# Antibody contacts with an AgmX/PglI C-terminal domain-containing protein

## The starting design

The starting design was an antibody Fv set against a largely helical patch of an AgmX/PglI C-terminal domain-containing protein from Myxococcota. All structures and binding outcomes here came from computation, and none was checked by experiment.

Target: MRTLALSALLLALPLGASAQATEIQETLRQAHPAIRACVERSVAAGEQPADRVDVMTRIEPSGRVSEARVSRPEAHPRFARCVESAVERLRFPRQAEAVTVRFPLWTAPRH

Starting design: VH: QVQLVETGGGLVQPGGSLRLSCEASEITFSDHFMTWVRQAPGKGLEWVSLIFPDGDPVLSDSLKGRFTVSRDNSKNTMNLEMNSLRAGDTAVYYCARVQAGYNFYIDVWGQGTTVTVSS VL: AIQLTQSPSSLSASVGDRVTITCQATHDIKKGLNWYQQKPGKAPKLLIYDASNLHTGVPSRFSGSGFGTTFTFTISSLQPEDIATYFCHQSYSISWIFGPGTKVEIK

The predicted pose of the binder on its target:
């Protein structure tokens, strides 16, 4: 049986080790279980999301997300919309100014 | 403090239908995944369904086709429609709020509503 | 699908004893295991999430550990109010499942 290894995928998010990156990375972890659910739903619907996608996230000074985009959404439209929605619901710590964060997601690699 | 209240339980005949409702007191209801969990008399906990904040449902495999879950974020409610009920569906049904750490966990449970399916 | 077992299925211990419950998963679930307490006639209550994190307001005598397929829940000094059934729960992947439960009683 092929189990989706989402925690390994999400542990590989390379935001760096700075104090600011650490706060953002902590908040992004809150979306990890939702993103795993997105992958499982996408596979159940017959999609095969790419092994890796990029997510662009714009964080407003309030900490709200104003935009989230998954790369190549036409290849996996249900997955992309699901992930974008999960990220859009995050509430980041307040920022001095708007910040754009890009991070990779590895979908479950074959094991 | 968040409170979840289930309603709609009762006595129903096999083959019948029932609709359970869960009302949440939290103003951030639309931000959360929600779940239904049931417990047959003297038995353990059994996951029934998960519903995404946007209303996309997931049912346990054994209940697909008979049960449907939905939510109305404007009313802070989640519903479980149960059809083709069997004696094995007799249980206390809990609605519950889902939180996220590295994984999901259930941090708030309702007190449950009892469904009895008797022939 | 992922399956969970718990051992023991029941136990009886004295006040002050250390109690240990084990949960085994058939698949690697990383830290995706939670522990709930259910007292007779009551709804379950979260104790531990992500294998080892103590939920807010839960007494420090409760702890959890594990990663992968084997997880342990410990009550360091059993109290009379800890009479309950304890359930593990995998939430690493959809198709969540609860363990069968461990009933804890006082001698």
């Amino acid at each position: 049986m092929r189990t989706l290894a989402l925690s390994a995928l999400l542990l590989a998010l390379p935001l760096g080790a700075s104090a600011q990156a650490t706060e953002i990375q902590e908040t992004l972890r809150q979306a990890h279980p939702a993103i795993r659910a997105c992958v499982e739903r996408s596979v159940a619907a017959g999609e095969q999301p790419a092994d890796r996608v990029d997510v662009m996230t714009r964080i407003e000074p309030s900490g709200r997300v104003s935009e989230a985009r998954v790369s190549r959404p036409e290849a996996h439209p249900r997955f992309a919309r699901c992930v974008e929605s999960a990220v859009e619901r995050l509430r980041f710590p307040r920022q001095a100014e708007a910040v754009t964060v890009r991070f990779p997601l590895w979908t479950a690699p074959r094991h | 403090q968040v409170q979840l209240v289930e309603t709609g339980g009762g006595l129903v005949q096999p083959g019948g239908s029932l609709r359970l409702s869960c009302e949440a007191s939290e103003i951030t209801f639309s931000d959360h995944f929600m779940t239904w969990v049931r417990q047959a008399p003297g038995k353990g906990l059994e996951w029934v369904s998960l519903i995404f904040p946007d209303g996309d449902p997931v049912l346990s495999d054994s209940l697909k086709g008979r049960f449907t879950v939905s939510r109305d974020n404007s009313k802070n409610t989640m519903n479980l429609e149960m059809n083709s009920l069997r004696a094995g569906d007799t249980a206390v049904y809990y609605c519950a709020r889902v939180q996220a750490g590295y994984n999901f966990y259930i941090d708030v449970w309702g007190q449950g509503t009892t469904v009895t399916v008797s022939s | 699908a992922i399956q969970l077992t718990q051992s023991p299925s029941s136990l009886s211990a004295s006040v002050g004893d250390r109690v240990t419950i084990t949960c085994q998963a058939t698949h690697d679930i990383k830290k995706g295991l939670n522990w709930y307490q259910q007292k007779p006639g009551k709804a379950p209550k979260l104790l531990i999430y992500d294998a080892s994190n103590l939920h807010t307001g839960v007494p420090s005598r409760f702890s959890g550990s594990g990663f992968g397929t084997t997880f342990t829940f410990t009550i360091s000094s059993l109290q009379p109010e800890d009479i309950a059934t304890y359930f593990c729960h995998q939430s690493y992947s959809i198709s969540w499942i609860f363990g069968p439960g461990t009933k804890v009683e006082i001698k």

Numbering is sequential along each chain, with HC marking the antibody's heavy chain and LC its light chain. HC Phe33 lay against target Ala34, HC Ala100 and Phe104 against Pro33, and HC Phe52 against Ala37, Arg41 and Cys82. Around these mostly nonpolar contacts, HC Asp31 and Asp56 formed salt bridges with target Arg91 and Arg41, and HC Tyr102 and Asn103 hydrogen-bonded to Arg29 and Arg36. LC Tyr92 met target Arg36, and LC Ile94 met Ala37 and Glu40.

Each step was compared with the parent sequence, the best design up to that point.

## HC CDR3 and its surroundings

Step 1 combined HC F104I + LC H27L. Phe104 had rested on target Pro33, while His27 had no lasting contact. The pair was predicted to be very harmful, and no reliable binding arrangement emerged. A branched isoleucine may cover a proline ring less well than a flat phenyl group does.

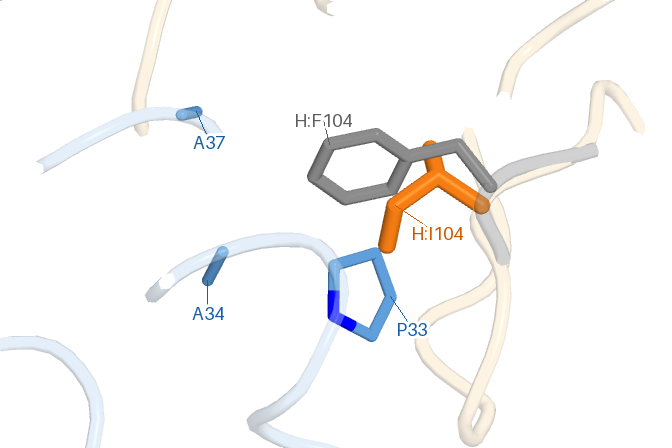
HC F104I overlaid on the parent pose near target Pro33, Ala34 and Ala37, with the old side chain gray, the new one orange and target residues blue. These views use one predicted model apiece and draw its polar contacts as dashes; a bond that most other predictions lack is treated as absent in the text.

In step 2, HC D54Y + F104W replaced an aspartate with no regular target partner and the same phenylalanine on Pro33. The modelled interface deteriorated sharply, leaving the antibody's position uncertain. Tryptophan may have been too bulky, although the tyrosine could also have been responsible.

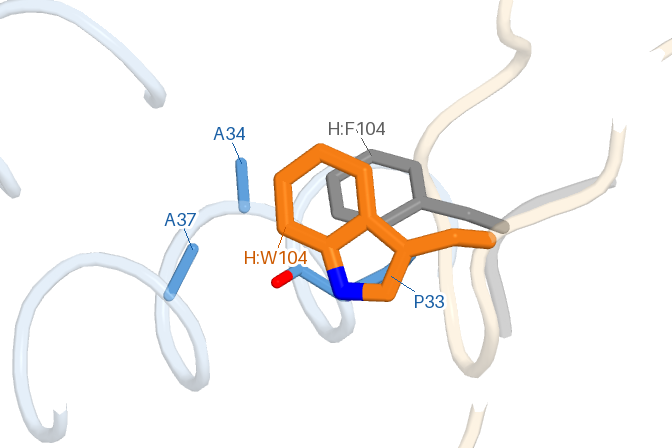
HC F104W overlaid on the parent pose near target Pro33, Ala34 and Ala37.

Step 3 tested HC A100V + Y102L. Ala100 had touched target Pro33, and Tyr102 had leaned on Arg29 and hydrogen-bonded to both Arg29 and Arg36. The swaps were expected to hurt greatly, and gave no dependable complex. Leucine has no side-chain hydrogen-bonding group, and valine may have crowded the proline.

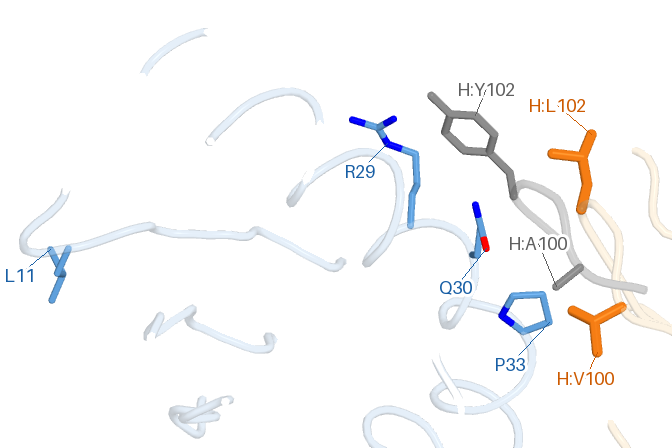
HC Y102L + A100V with target Leu11, Arg29, Gln30 and Pro33.

Step 4, HC Q99R + LC N53R, changed two residues that had no persistent target contacts. The modelled interaction got stronger, and both swaps entered the parent sequence. Neither arginine engaged the target, but HC Asp54 gained a salt bridge to target Arg41. The benefit was probably indirect, perhaps through loop positioning, and could not be assigned to either swap.

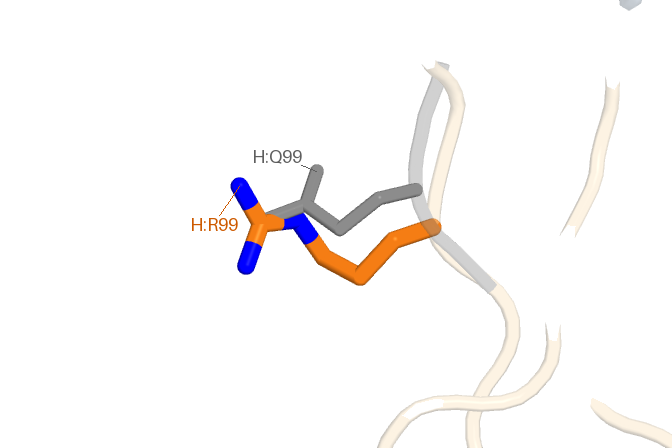
HC Q99R, with no target residue close enough to be drawn.

## HC CDR1, CDR2 and neighbouring loops

Step 5 made the single swap HC F29L, also at a position without a stable target contact. It was predicted to be helpful and was carried forward. Leu29 stayed off the target, but HC Phe52 added a contact with target Cys38. HC Asp56 exchanged its packing and salt bridge with target Arg41 for a backbone hydrogen bond there and a salt bridge to Arg81. The smaller side chain may have let the nearby loops settle differently.

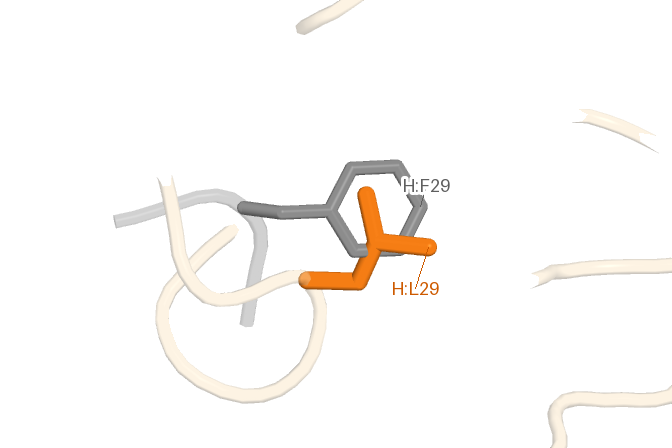
HC F29L, with no target residue within drawing range.

Step 6 introduced HC S30P + F33I. Ser30 had shared a backbone hydrogen bond with target Arg89, and Phe33 had covered Ala34. A large reduction in affinity was expected, and the complex could not be modelled reliably. Proline may have distorted the loop, or isoleucine may have left the small alanine poorly covered.

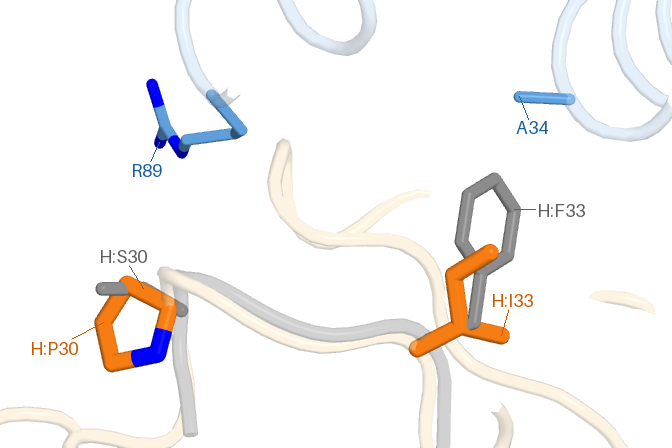
HC F33I + S30P overlaid on the parent pose near target Ala34 and Arg89.

LC S93N, in step 7, altered a serine that only grazed target Glu40. The modelled interaction got weaker. Asn93 brushed Glu40 just as lightly, so the contacts did not explain the loss.

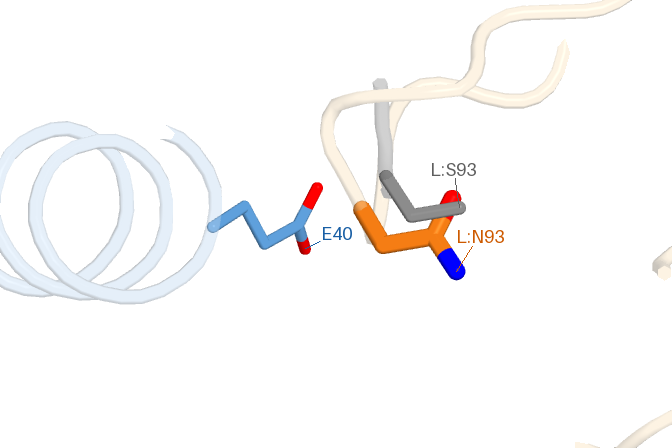
LC S93N beside target Glu40.

Step 8 applied HC F33I + F52E to the ring on target Ala34 and the ring against Ala37, Cys38, Arg41 and Cys82. This was predicted to be highly harmful, with no convincing placement of the antibody. Glutamate could in principle pair with Arg41, but burying a charge against alanine and cysteine is probably costly, and a second aromatic contact was removed at the same time.

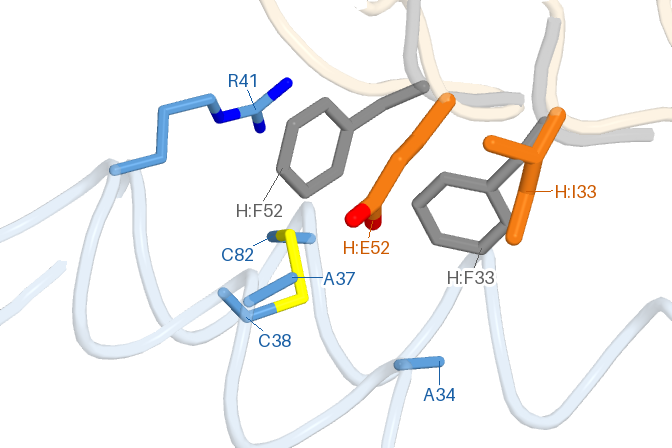
HC F52E + F33I overlaid on the parent pose near target Ala34, Ala37, Cys38, Arg41 and Cys82.

In step 9, HC S30R + D54M replaced the serine bonded to target Arg89 and an aspartate that by then paired with Arg41 and Arg81. The swaps were expected to reduce affinity, and the antibody bound in a different pose. Arg30 found no consistent partner. Met54 lay against target Gln20, Ala21, Ile24, Val101 and Phe103, with backbone hydrogen bonds to Thr100 and Arg102. Removing an acid and adding a base may have made the arginine-rich site less attractive.

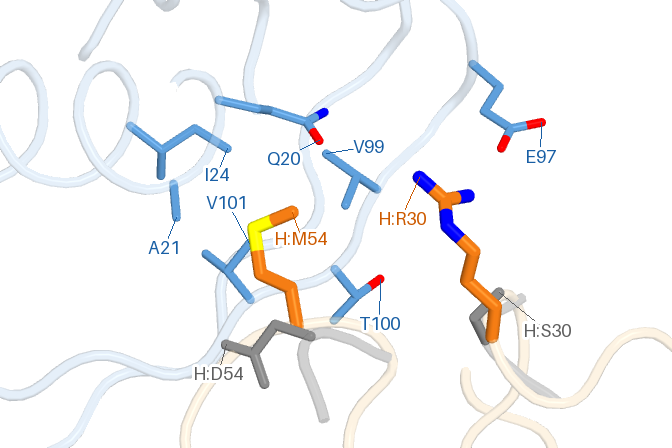
HC D54M + S30R, with the old binder overlaid on the new pose, near target Gln20, Ala21, Ile24, Thr100 and Val101.

Step 10 revisited the contacts with target Arg89 and Ala34 through HC S30N + F33H. The modelled interface deteriorated severely, and no trustworthy arrangement remained. Histidine kept a ring at position 33, but a smaller, more polar one that may suit an alanine methyl group poorly.

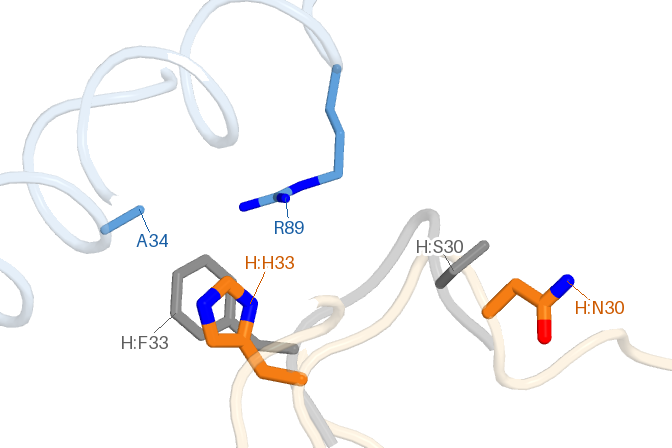
HC F33H + S30N with target Ala34 and Arg89.

Step 11 paired HC V58E + Y102L. Val58 had rested against target Arg41, while Tyr102 now only skimmed Pro33 and Arg36. The change was expected to hurt, and the antibody shifted to another pose. There Glu58 formed a salt bridge with target Arg72 but sat near the like charge of target Asp54. Leu102 contacted target Glu67 and made a backbone hydrogen bond with Arg69. These contacts apparently did not compensate for leaving the original arrangement.

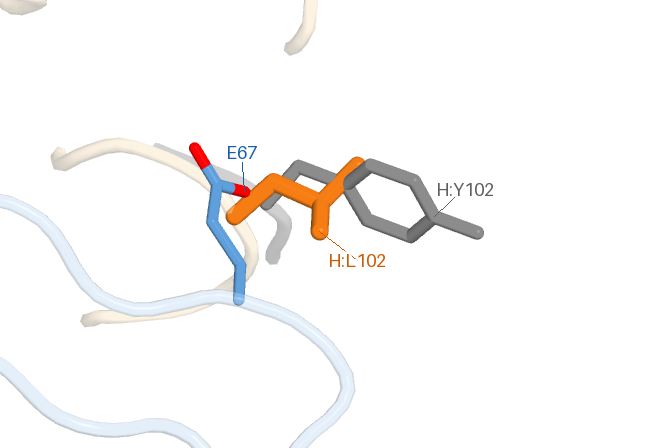
HC Y102L near target Glu67, with the old binder overlaid on the new pose.

Step 12, HC H32Y + Y102D, involved a histidine with no sustained contact and the same lightly engaged tyrosine. The modelled interaction got much weaker, with no well-defined complex. Aspartate might seem suited to the target's arginines, but every variant lacking Tyr102 fared worse, suggesting a role for the ring beyond its visible contacts.

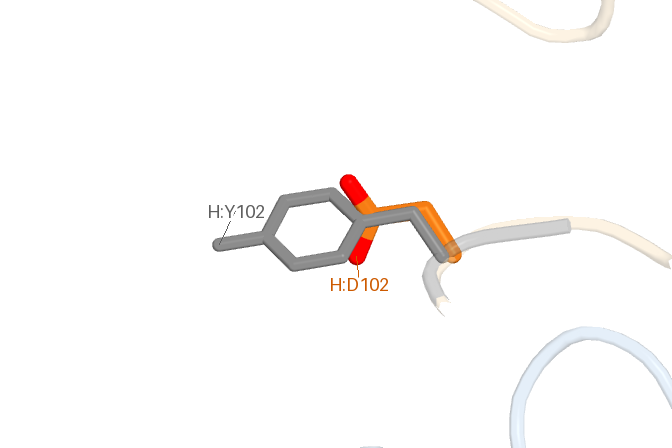
HC Y102D overlaid on the parent pose, with no target residue near enough to be drawn.

Step 13 made HC S30D + F33I, again at the residues meeting target Arg89 and Ala34. It was predicted to be very harmful and produced no credible binding mode. An acid near Arg89 evidently could not rescue this variant. Phe33 replacement was the common feature of four large losses, though it was never tested alone.

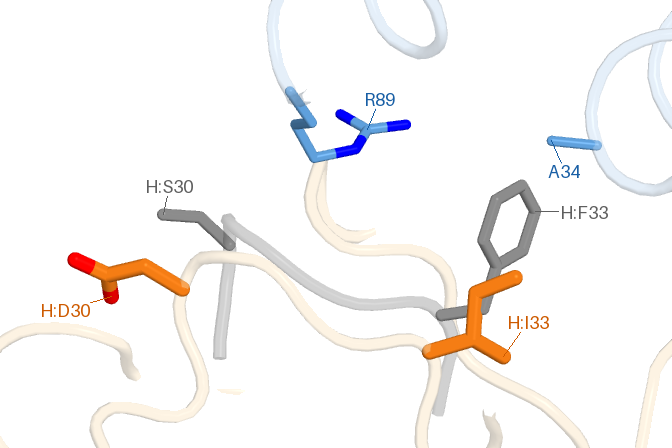
HC F33I + S30D with target Ala34 and Arg89.

## LC CDR3 with HC CDR2 and CDR3

Step 14 combined HC P53V + LC Y92W. Pro53 had made only slight contact with target Ser85 and Arg89, while Tyr92 lay along Arg36 and shared a backbone hydrogen bond with it. The pair was expected to enhance affinity and joined the parent sequence. Val53 sat more fully against Ser85 and Arg89, and Trp92 kept the packing on Arg36 without the hydrogen bond. A better-fitting valine, a broader ring against the arginine, or both could explain the gain.

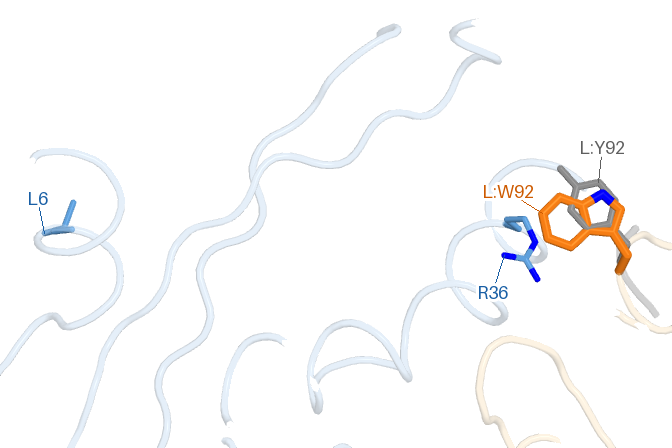
LC Y92W with target Leu6 and Arg36.

In step 15, HC F52L + P57A changed the ring spanning target Ala37, Cys38, Arg41 and Cys82 and a proline at the fringe of Arg41. The modelled interface deteriorated greatly. Leu52 retained only Arg41, and Ala57 had no stable contact. HC Asp31 lost its packing on target Arg89, and HC Phe104 lost Ala37. HC Asp56 traded its backbone bond to Arg41 for packing and a salt bridge, and LC Ser93 gained a hydrogen bond to target Glu40. The polar gains apparently could not offset the lost nonpolar fit.

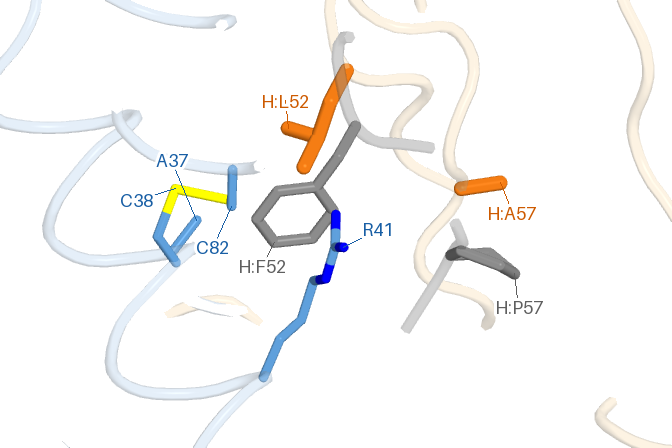
HC F52L + P57A with target Ala37, Cys38, Arg41 and Cys82.

Step 16 tested LC S93D + I94L. Ser93 had been at the edge of target Glu40, and Ile94 had shared a backbone hydrogen bond with it. The swaps were expected to hurt badly, and the antibody's placement became unreliable. Aspartate may have repelled Glu40, while leucine may have disturbed the loop's shape.

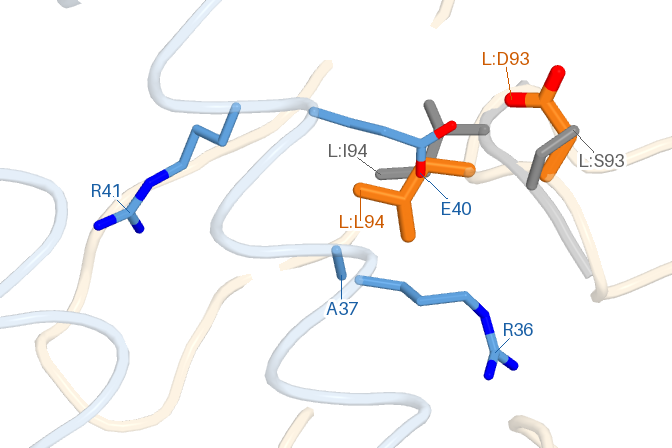
LC I94L + S93D overlaid on the parent pose near target Arg36, Ala37, Glu40 and Arg41.

Step 17 introduced HC G101S + F104Y. Gly101 had passed lightly by target Arg29, Gln30 and Pro33, and Phe104 now covered Pro33, Ala34 and Ala37. The modelled interaction got far weaker, with no dependable pose. The added hydroxyl may have lacked a partner on this nonpolar patch, or the loop may have needed glycine's flexibility.

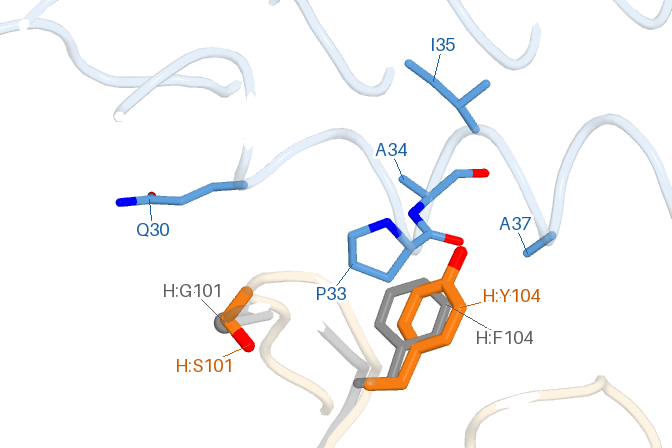
HC F104Y + G101S overlaid on the parent pose near target Gln30, Pro33, Ala34, Ile35 and Ala37.

Step 18, HC F104Y + LC I94T, changed the same phenylalanine and the isoleucine bonded to target Glu40. It was predicted to be highly harmful, again without a reliable complex. Smaller, larger and more polar replacements for Phe104 had all accompanied large losses, consistent with a close nonpolar fit, although each came with a second swap.

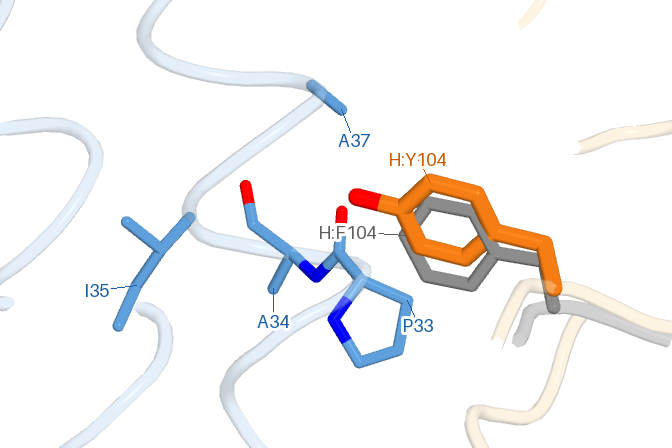
HC F104Y overlaid on the parent pose near target Pro33, Ala34, Ile35 and Ala37.

## What the target wants from a binder

The best design came from step 14 and carried HC F29L + P53V + Q99R and LC N53R + Y92W. Its modelled interface was well defined and much improved over the start.

Final design: VH: QVQLVETGGGLVQPGGSLRLSCEASEITLSDHFMTWVRQAPGKGLEWVSLIFVDGDPVLSDSLKGRFTVSRDNSKNTMNLEMNSLRAGDTAVYYCARVRAGYNFYIDVWGQGTTVTVSS VL: AIQLTQSPSSLSASVGDRVTITCQATHDIKKGLNWYQQKPGKAPKLLIYDASRLHTGVPSRFSGSGFGTTFTFTISSLQPEDIATYFCHQSWSISWIFGPGTKVEIK

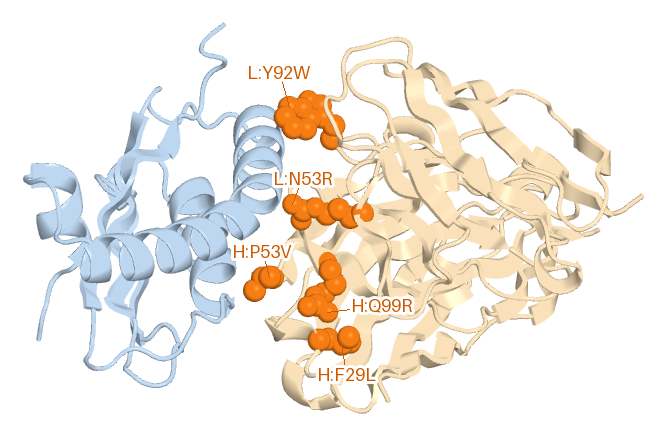
The final complex, with the target pale blue, the binder pale orange and side chains that differ from the start as orange spheres.

The predictions favored three phenylalanines over the small residues of the target's helices: HC Phe33 on Ala34 and Ala86, Phe52 on Ala37, Cys38, Arg41 and Cys82, and Phe104 on Pro33, Ala34 and Ala37. Every variant replacing one of them fared far worse, though always with another swap present.

At the surrounding arginines, the favored design combined charge pairing with packing. HC Asp31 and Asp54 formed salt bridges with target Arg89 and Arg41, HC Asp56 made a backbone hydrogen bond with Arg41, and HC Asn103 hydrogen-bonded to Arg36. HC Val53 and Val58 lay against Arg89 and Arg41, while the rings of HC Tyr102 and LC Trp92 lay against Arg29 and Arg36. Near target Glu40, the predictions preferred LC Ser93 and the backbone hydrogen bond of LC Ile94.

They argued against resizing the central rings or making them polar, removing HC Tyr102, and placing an acid beside target Glu40. Positions off the contact surface also deserved attention, since two of the three predicted gains came from residues that did not themselves engage the target.